Side-chain changes in a minibinder designed against a DUF4911 domain-containing protein

Target, a DUF4911 domain-containing protein from a Phycisphaerae bacterium: MKTLRFDIHLRRMEVLPRILLLIARLGGTVQAVRAADGRVDLTIETPDEVAHRFGPQIGRIVEVTEVHPLDVAAEAPAGDA

Starting minibinder, 82 residues: SNENKIIEFPVPLKKKGKKRTLIIELTKKDLKKIKKNLLKEAGFDPNLKLSHKRVIIALLLQVFPDIEIEEKDIEEKIIEKQ

Predicted starting complex, target first:
């Protein structure tokens, strides 16, 4: 199991359910969705063997303009400083 | 202003003895867009009034059709960033 995080740019927010459905169909588990102003911060859990497919598949959705993998924190942050 | 407020919905999910929380955060504006689209696709008037929690349930049912969740199970938190 592997945790992935994406910064996804959408032309319109109505596409969000389509993204979530794709995650489920690929065998991923959505952990968090934080979306505003056409940007989606998506955190998922996935089997290792399919992890490489999520970015490209999300990017094939017509209304998705950009998909950027983000670093997943390896440990809890120490907080603001 | 008010439409740009962020609402957090910590959604409890149960799957065969396994509990987890799915975090959904959306602005009021984006929640309204999703609501209108969901209603339109289901053949309803997109201007029908639905509670925010009912919109979240409708979204979840589209993605997880076997989910058992009620409005009382969903919390709604306004994120104050000002």
């Amino acid at each position: 199991m592997k945790t992935l995080r994406f910064d996804i740019h959408l032309r319109r927010m109505e596409v969000l359910p389509r993204i979530l459905l794709l995650i489920a169909r690929l065998g991923g588990t959505v952990q968090a969705v934080r979306a505003a102003d056409g940007r989606v911060d998506l955190t998922i859990e996935t089997p290792d063997e399919v992890a490489h497919r999520f970015g490209p598949q999300i990017g094939r959705i017509v209304e998705v303009t950009e998909v950027h993998p983000l670093d997943v924190a390896a440990e809890a942050p120490a907080g603001d400083a | 202003s008010n439409e740009n407020k962020i609402i957090e919905f910590p959604v409890p999910l149960k799957k065969k003895g396994k509990k987890r929380t799915l975090i959904i955060e959306l602005t009021k504006k984006d929640l309204k867009k999703i609501k209108k689209n969901l209603l339109k696709e289901a053949g309803f008037d997109p201007n029908l009034k639905l509670s925010h929690k009912r919109v979240i349930i409708a979204l979840l049912l589209q993605v997880f059709p076997d989910i058992e969740i009620e409005e009382k199970d969903i919390e709604e938190k306004i994120i104050e960033k000002q």

The site comprised an exposed strand edge and a neighbouring helix of the target. The binder's second strand paired with that edge through backbone hydrogen bonds to target Gln31, Val33 and Ala35. Its first helix lay against target Met13, Glu14 and Leu16, and its second against Pro17 and Leu20. All structures and outcomes here were predicted rather than measured, and real binding may differ. Each variant was made from the working design, meaning the best so far, which was initially the starting sequence. Every change refers to a binder residue.

(1) Asp30Met + Leu59Met. Asp30, in the first helix, rested against target Met13 and hydrogen-bonded to the backbone of target Asp37, while Leu59, in the second, touched target Pro17. The variant came out far behind in the prediction and was dropped. The binder could no longer be placed reliably on the target. Methionine cannot reproduce the aspartate's hydrogen bond, a possible cause, although the two changes were not separated.

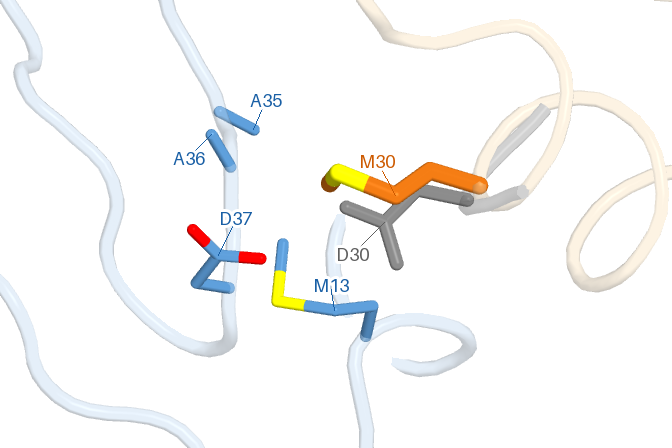
Asp30Met near target Met13, Ala35, Ala36 and Asp37, with the old side chain in gray, the new one in orange and target residues in blue. These views use one predicted model apiece and draw its polar contacts as dashes; the text follows the consensus of the predictions, so the two can differ.

(2) Ile23Leu + Leu60Val. Strand residue Ile23 paired with the backbone of target Gln31 and Val33 and lay on Ala32; Leu60, in the second helix, had no consistent target contact. Predicted affinity was essentially unchanged, and neither change was kept. Leu23 made the same contacts, and Val60 also stayed clear of the target. Backbone pairing can probably accommodate either of these similar aliphatic side chains at position 23.

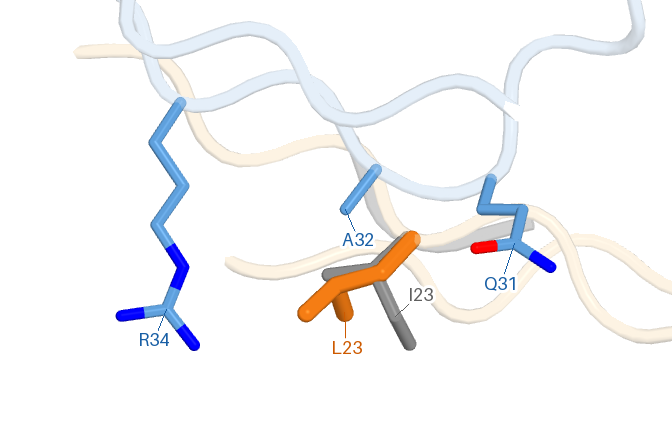
Ile23Leu beside target Gln31, Ala32 and Arg34.

(3) Ile23Tyr + Glu25Arg. Ile23 covered target Ala32, and Glu25 continued the strand pairing to target Val33 and Ala35 while lying along Arg34 in a salt bridge. The combination was predicted to diminish binding sharply and was discarded. Pairing and packing survived at both positions, but the salt bridge disappeared. A positive side chain plausibly suited target Arg34 poorly, though the tyrosine may also have contributed.

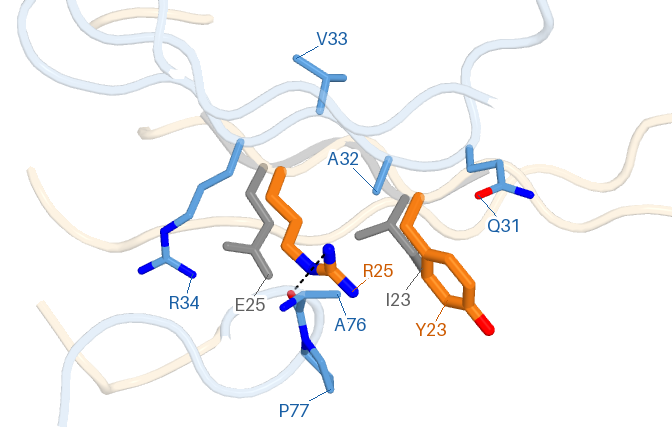
Ile23Tyr + Glu25Arg with target Gln31, Ala32, Val33 and Arg34.

(4) Glu25Gln + Asn37Lys. Glu25 formed an ion pair with target Arg34, and Asn37, in the first helix, touched target Glu14. This variant came out about level in the prediction, leaving the working design in place. Gln25 lost the salt bridge but retained the other contacts; Lys37 still met target Glu14, close to the like charge of Arg12. Glutamine, with glutamate's length and a polar tip, may have been an adequate substitute.

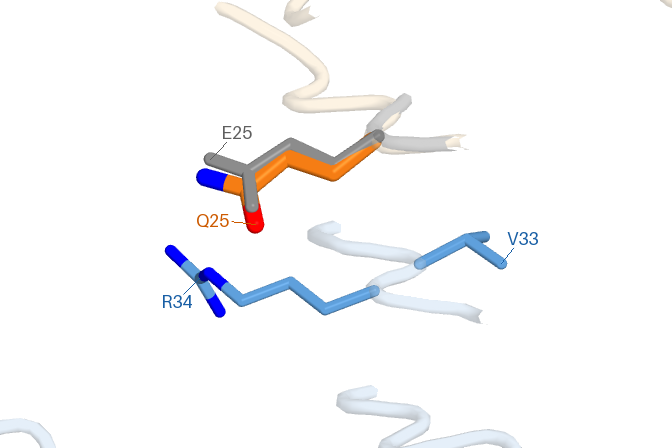
Glu25Gln next to target Val33 and Arg34.

(5) Glu25Gln + Lys29Arg. The partner of target Arg34 was again replaced, now together with first-helix Lys29, which only grazed target Asp37. The pair was expected neither to help nor to hurt and was not adopted. Gln25 lay on target Arg34 without a salt bridge, while Arg29 formed one with target Asp37. One bridge may have offset the other, but variant 4 suggested that glutamine needed little compensation.

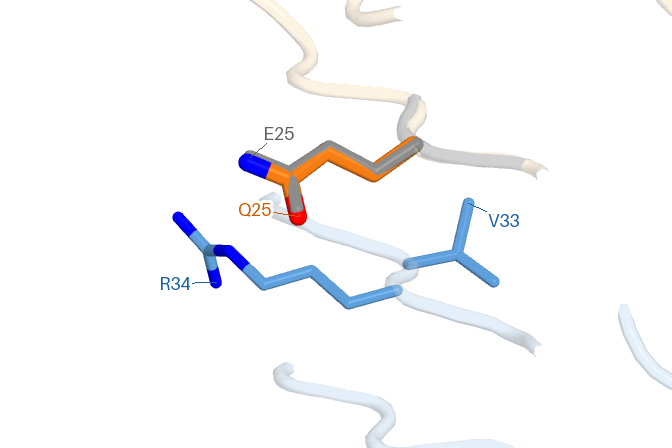
Glu25Gln across from Val33 and Arg34 of the target.

(6) Lys29Ala + Asp30Met. Lys29 brushed target Asp37, whereas Asp30 bonded to that residue's backbone and contacted target Met13. Predicted affinity decreased steeply, and the variant was rejected. No dependable binding arrangement emerged. Both variants containing Asp30Met had now behaved this way, hinting that a short hydrogen-bond acceptor suited this position, although neither tested it alone.

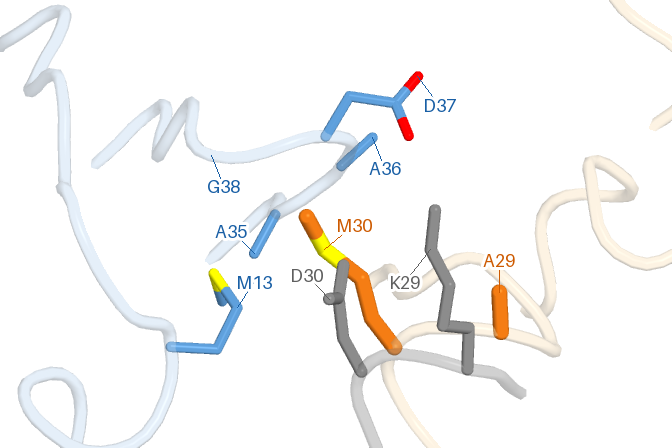
Lys29Ala + Asp30Met with target Met13 and Ala35 through Gly38.

(7) Leu22Val + Glu25Asp. On the binder strand, Leu22 lay against target Val30 and Gln31, and Glu25 bridged to target Arg34. Shortening both was expected to hurt, so the working design stood. Asp25 preserved the salt bridge and backbone pairing, but Val22 scarcely reached its neighbours. Looser packing offered one explanation, without excluding a cost from the shorter acid.

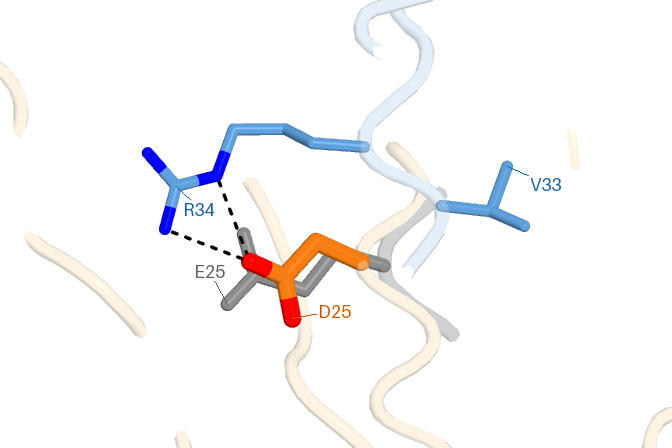
Glu25Asp beside target Val33 and Arg34.

(8) Thr21Leu + Asn37Arg. Strand residue Thr21 made marginal contact with target Gln31, and Asn37 rested on target Glu14. The variant came out behind in the prediction and was set aside. Leu21 remained peripheral, while Arg37 kept the contact but approached target Arg12 and Arg18. Repulsion from both arginines may have mattered, since the lysine in variant 4 neared only Arg12, but the effect of Thr21Leu was unresolved.

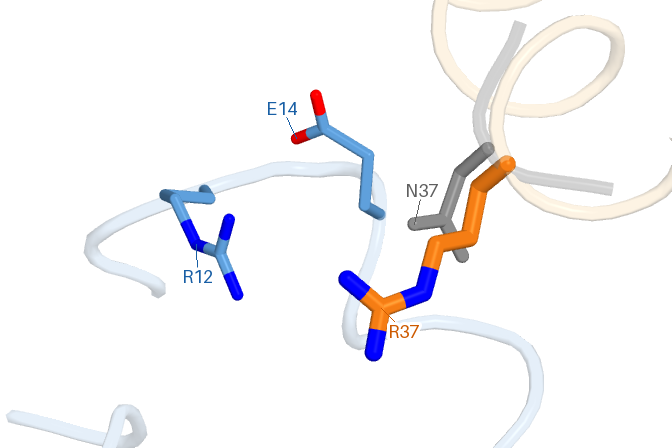
Asn37Arg with target Arg12 and Glu14.

(9) Glu25Leu. The glutamate paired with target Arg34 was changed on its own. A large decrease in predicted affinity followed, and Glu25 was retained. Leu25 maintained the backbone bonds and still touched the arginine, but formed no salt bridge. Because glutamine had been tolerated, lost charge alone seemed an insufficient reason; more likely, the arginine's guanidinium group needed a polar neighbour.

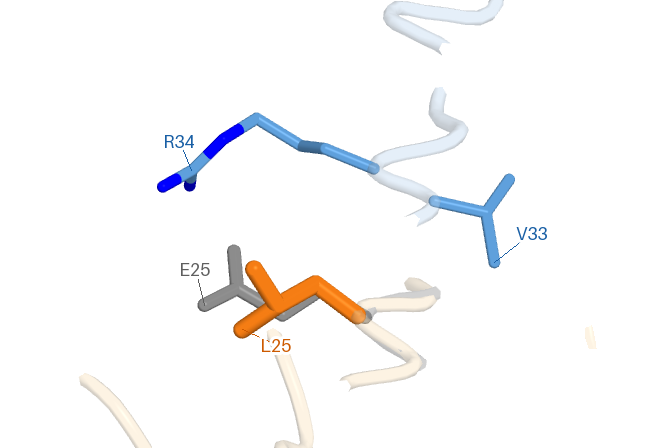
Glu25Leu alongside target Val33 and Arg34.

(10) Leu59Val. Leu59, in the second helix, sat against target Pro17. Predicted binding held roughly steady, and the leucine stayed. Val59 reached the same proline, suggesting that a smaller nonpolar side chain was enough to cover the ring.

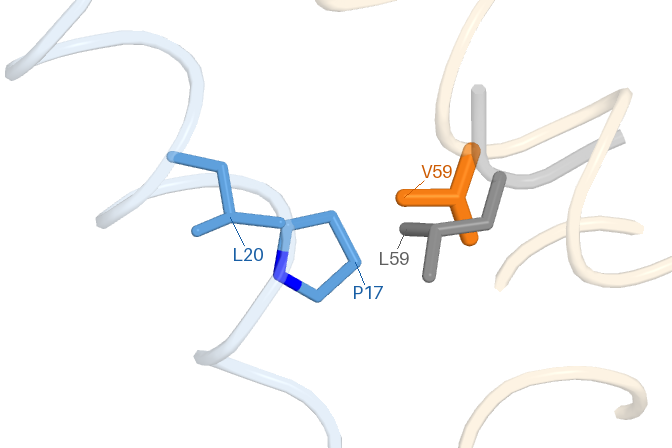
Leu59Val near target Pro17 and Leu20.

(11) Leu22Arg + Glu25Tyr. Leu22 contacted target Val30 and Gln31, and Glu25 supplied the countercharge to target Arg34. These changes were expected to hurt severely and were not carried forward. The modelled complex was too uncertain for contacts to be assigned. Charge at a packing position and a bulky ring in place of the acid could each have disturbed the paired strand.

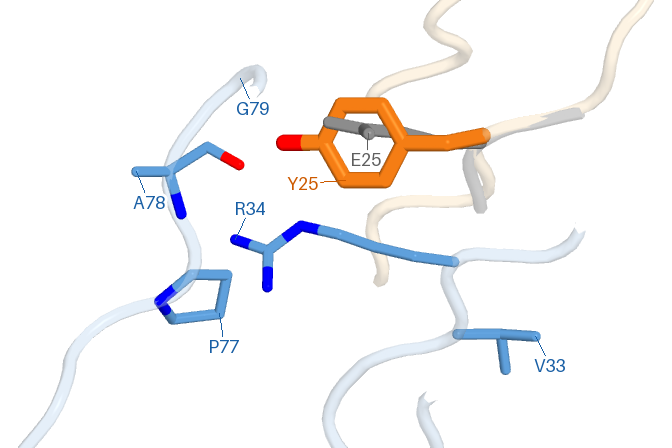
Glu25Tyr with target Val33, Arg34 and Pro77 through Gly79.

(12) Arg20Leu. Arg20, on the binder strand, lay along target Thr29 and hydrogen-bonded to the backbone of Val30. The change was predicted to diminish binding and was dropped. Leu20 had no persistent target contact, although binder Phe64 now settled against target Val30. Leucine lacks arginine's reach and side-chain hydrogen-bond donors, and the new packing apparently did not make up for them.

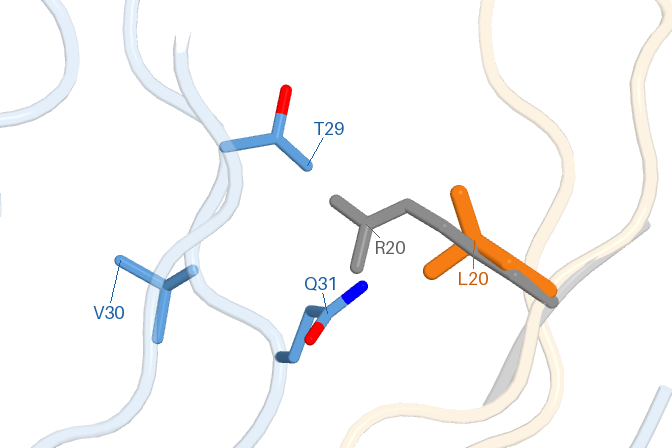
Arg20Leu beside target Thr29, Val30 and Gln31.

(13) Ile34Gln. From the first helix, Ile34 nestled against target Met13 and Leu16. The variant fell far behind in the prediction, so isoleucine remained. Gln34 exchanged that packing for a hydrogen bond to the backbone of target Met13, and binder Lys33 lost contact with target Glu14. A polar amide was probably a poor match for this hydrophobic patch, even with the added bond.

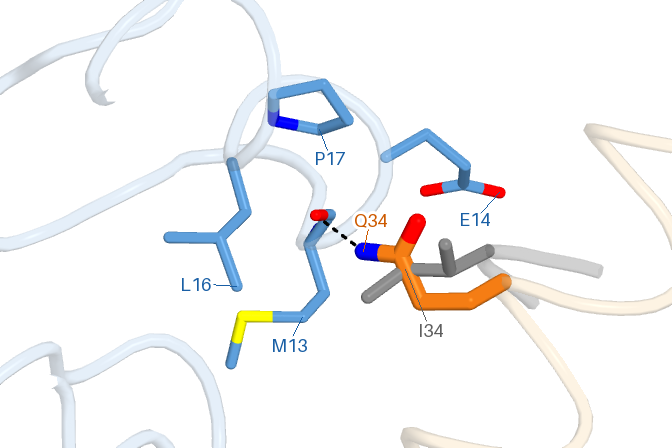
Ile34Gln among target Met13, Glu14, Leu16 and Pro17.

(14) Glu25Thr + Lys29Arg. Glu25 was salt-bridged to target Arg34, and Lys29 lightly touched target Asp37. Predicted affinity decreased, and neither change was retained. Thr25 kept the pairing and packing without the bridge, Arg29 found no lasting partner, and binder Phe64 gained contact with target Val30. This variant differed from variant 5 only at position 25, where threonine was perhaps too short to offer the arginine a well-placed polar group.

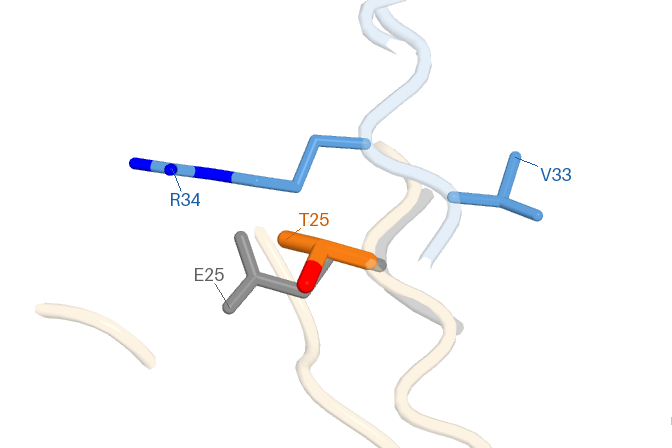
Glu25Thr next to target Val33 and Arg34.

(15) Ile34Leu + Asn37Asp. Ile34 covered target Met13 and Leu16, and Asn37 adjoined target Glu14. Together the changes were predicted to diminish binding, and the working design was unaltered. Leu34 merely skimmed target Met13, and binder Lys33 shifted from target Glu14 to Met13. Asp37 hydrogen-bonded to the backbone of target Glu14 but brought two negative charges together. Poorer shape fit, repulsion or both could have been responsible.

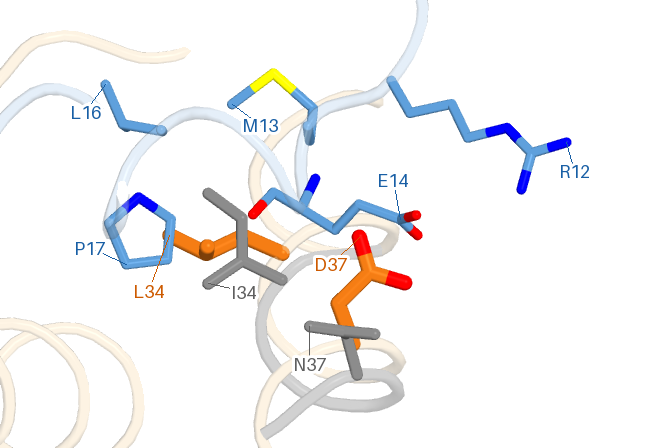
Ile34Leu + Asn37Asp with target Arg12, Met13, Glu14, Leu16 and Pro17.

(16) Leu60Val + Phe64Tyr. Leu60 lacked a regular target contact, and Phe64, in the loop after the second helix, just reached target Ala24. The variant came out ahead in the prediction and became the working design. Val60 remained out of contact, whereas Tyr64 hydrogen-bonded to the backbone of target Val30. The added hydroxyl was a plausible source of the gain, particularly as variant 2 had included Leu60Val without benefit, but neither change was tested alone.

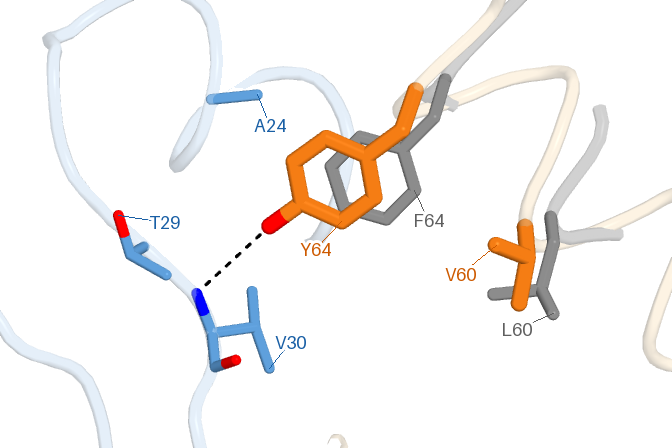
Leu60Val + Phe64Tyr with target Ala24, Thr29 and Val30.

(17) Ile24Val. Strand residue Ile24 leaned on target Val33 in the new working design. The change made no appreciable difference to predicted affinity and was not kept. Val24 preserved the contact, so the extra carbon of isoleucine appeared dispensable; both residues are beta-branched and well suited to strands.

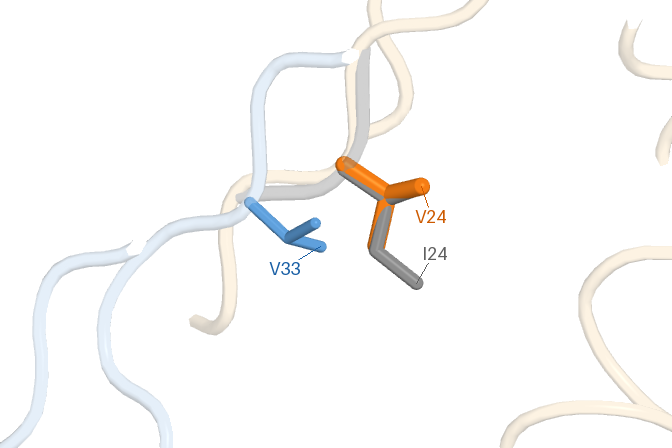
Ile24Val beside target Val33.

(18) Gln62Tyr. Gln62, in the second helix, made only glancing contact with target Pro17 and Leu21. The change was predicted to boost binding and was incorporated into the working design. Tyr62 lay against both residues. Its broad aromatic ring probably covered this nonpolar face of the target helix better than the flexible amide had.

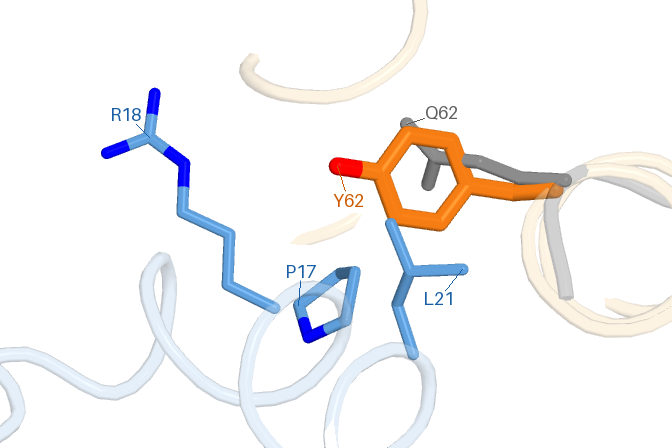
Gln62Tyr near target Pro17, Arg18 and Leu21.

The best design overall carried Leu60Val + Gln62Tyr + Phe64Tyr: SNENKIIEFPVPLKKKGKKRTLIIELTKKDLKKIKKNLLKEAGFDPNLKLSHKRVIIALVLYVYPDIEIEEKDIEEKIIEKQ

It came out ahead of the starting design in the prediction, with a confidently modelled interface. Salt bridges joined binder Arg20, Glu25, Lys29 and Glu41 to target Glu45, Arg34, Asp37 and Arg18, respectively.

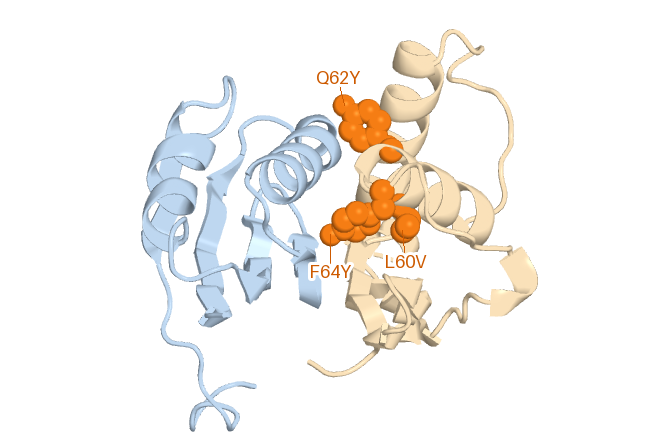
The whole final complex, with the target in pale blue, the binder in pale orange and side chains that differ from the start as orange spheres.

Along the target's strand edge, the predictions favoured backbone pairing through binder positions 23 and 25, with a long polar side chain at 25 facing target Arg34. Glutamate served there, and glutamine appeared acceptable. They also favoured arginine at binder position 20 and, on evidence from paired changes only, leucine at 22, aspartate at 30 and a tyrosine at 64 able to bond to the backbone of target Val30.

Against the target helix, the predictions favoured hydrophobic coverage: binder Ile34 on target Met13 and Leu16, and binder Tyr62 on target Pro17 and Leu21. Conservative aliphatic changes were tolerated at binder positions 23, 24 and 59. The clearest things to avoid were a nonpolar residue or threonine at 25, a polar residue at 34 and leucine at 20. Methionine at 30, valine or arginine at 22, arginine, tyrosine or aspartate at 25, leucine at 34, and arginine or aspartate at 37 were disfavoured less certainly, each having been tried only alongside another change.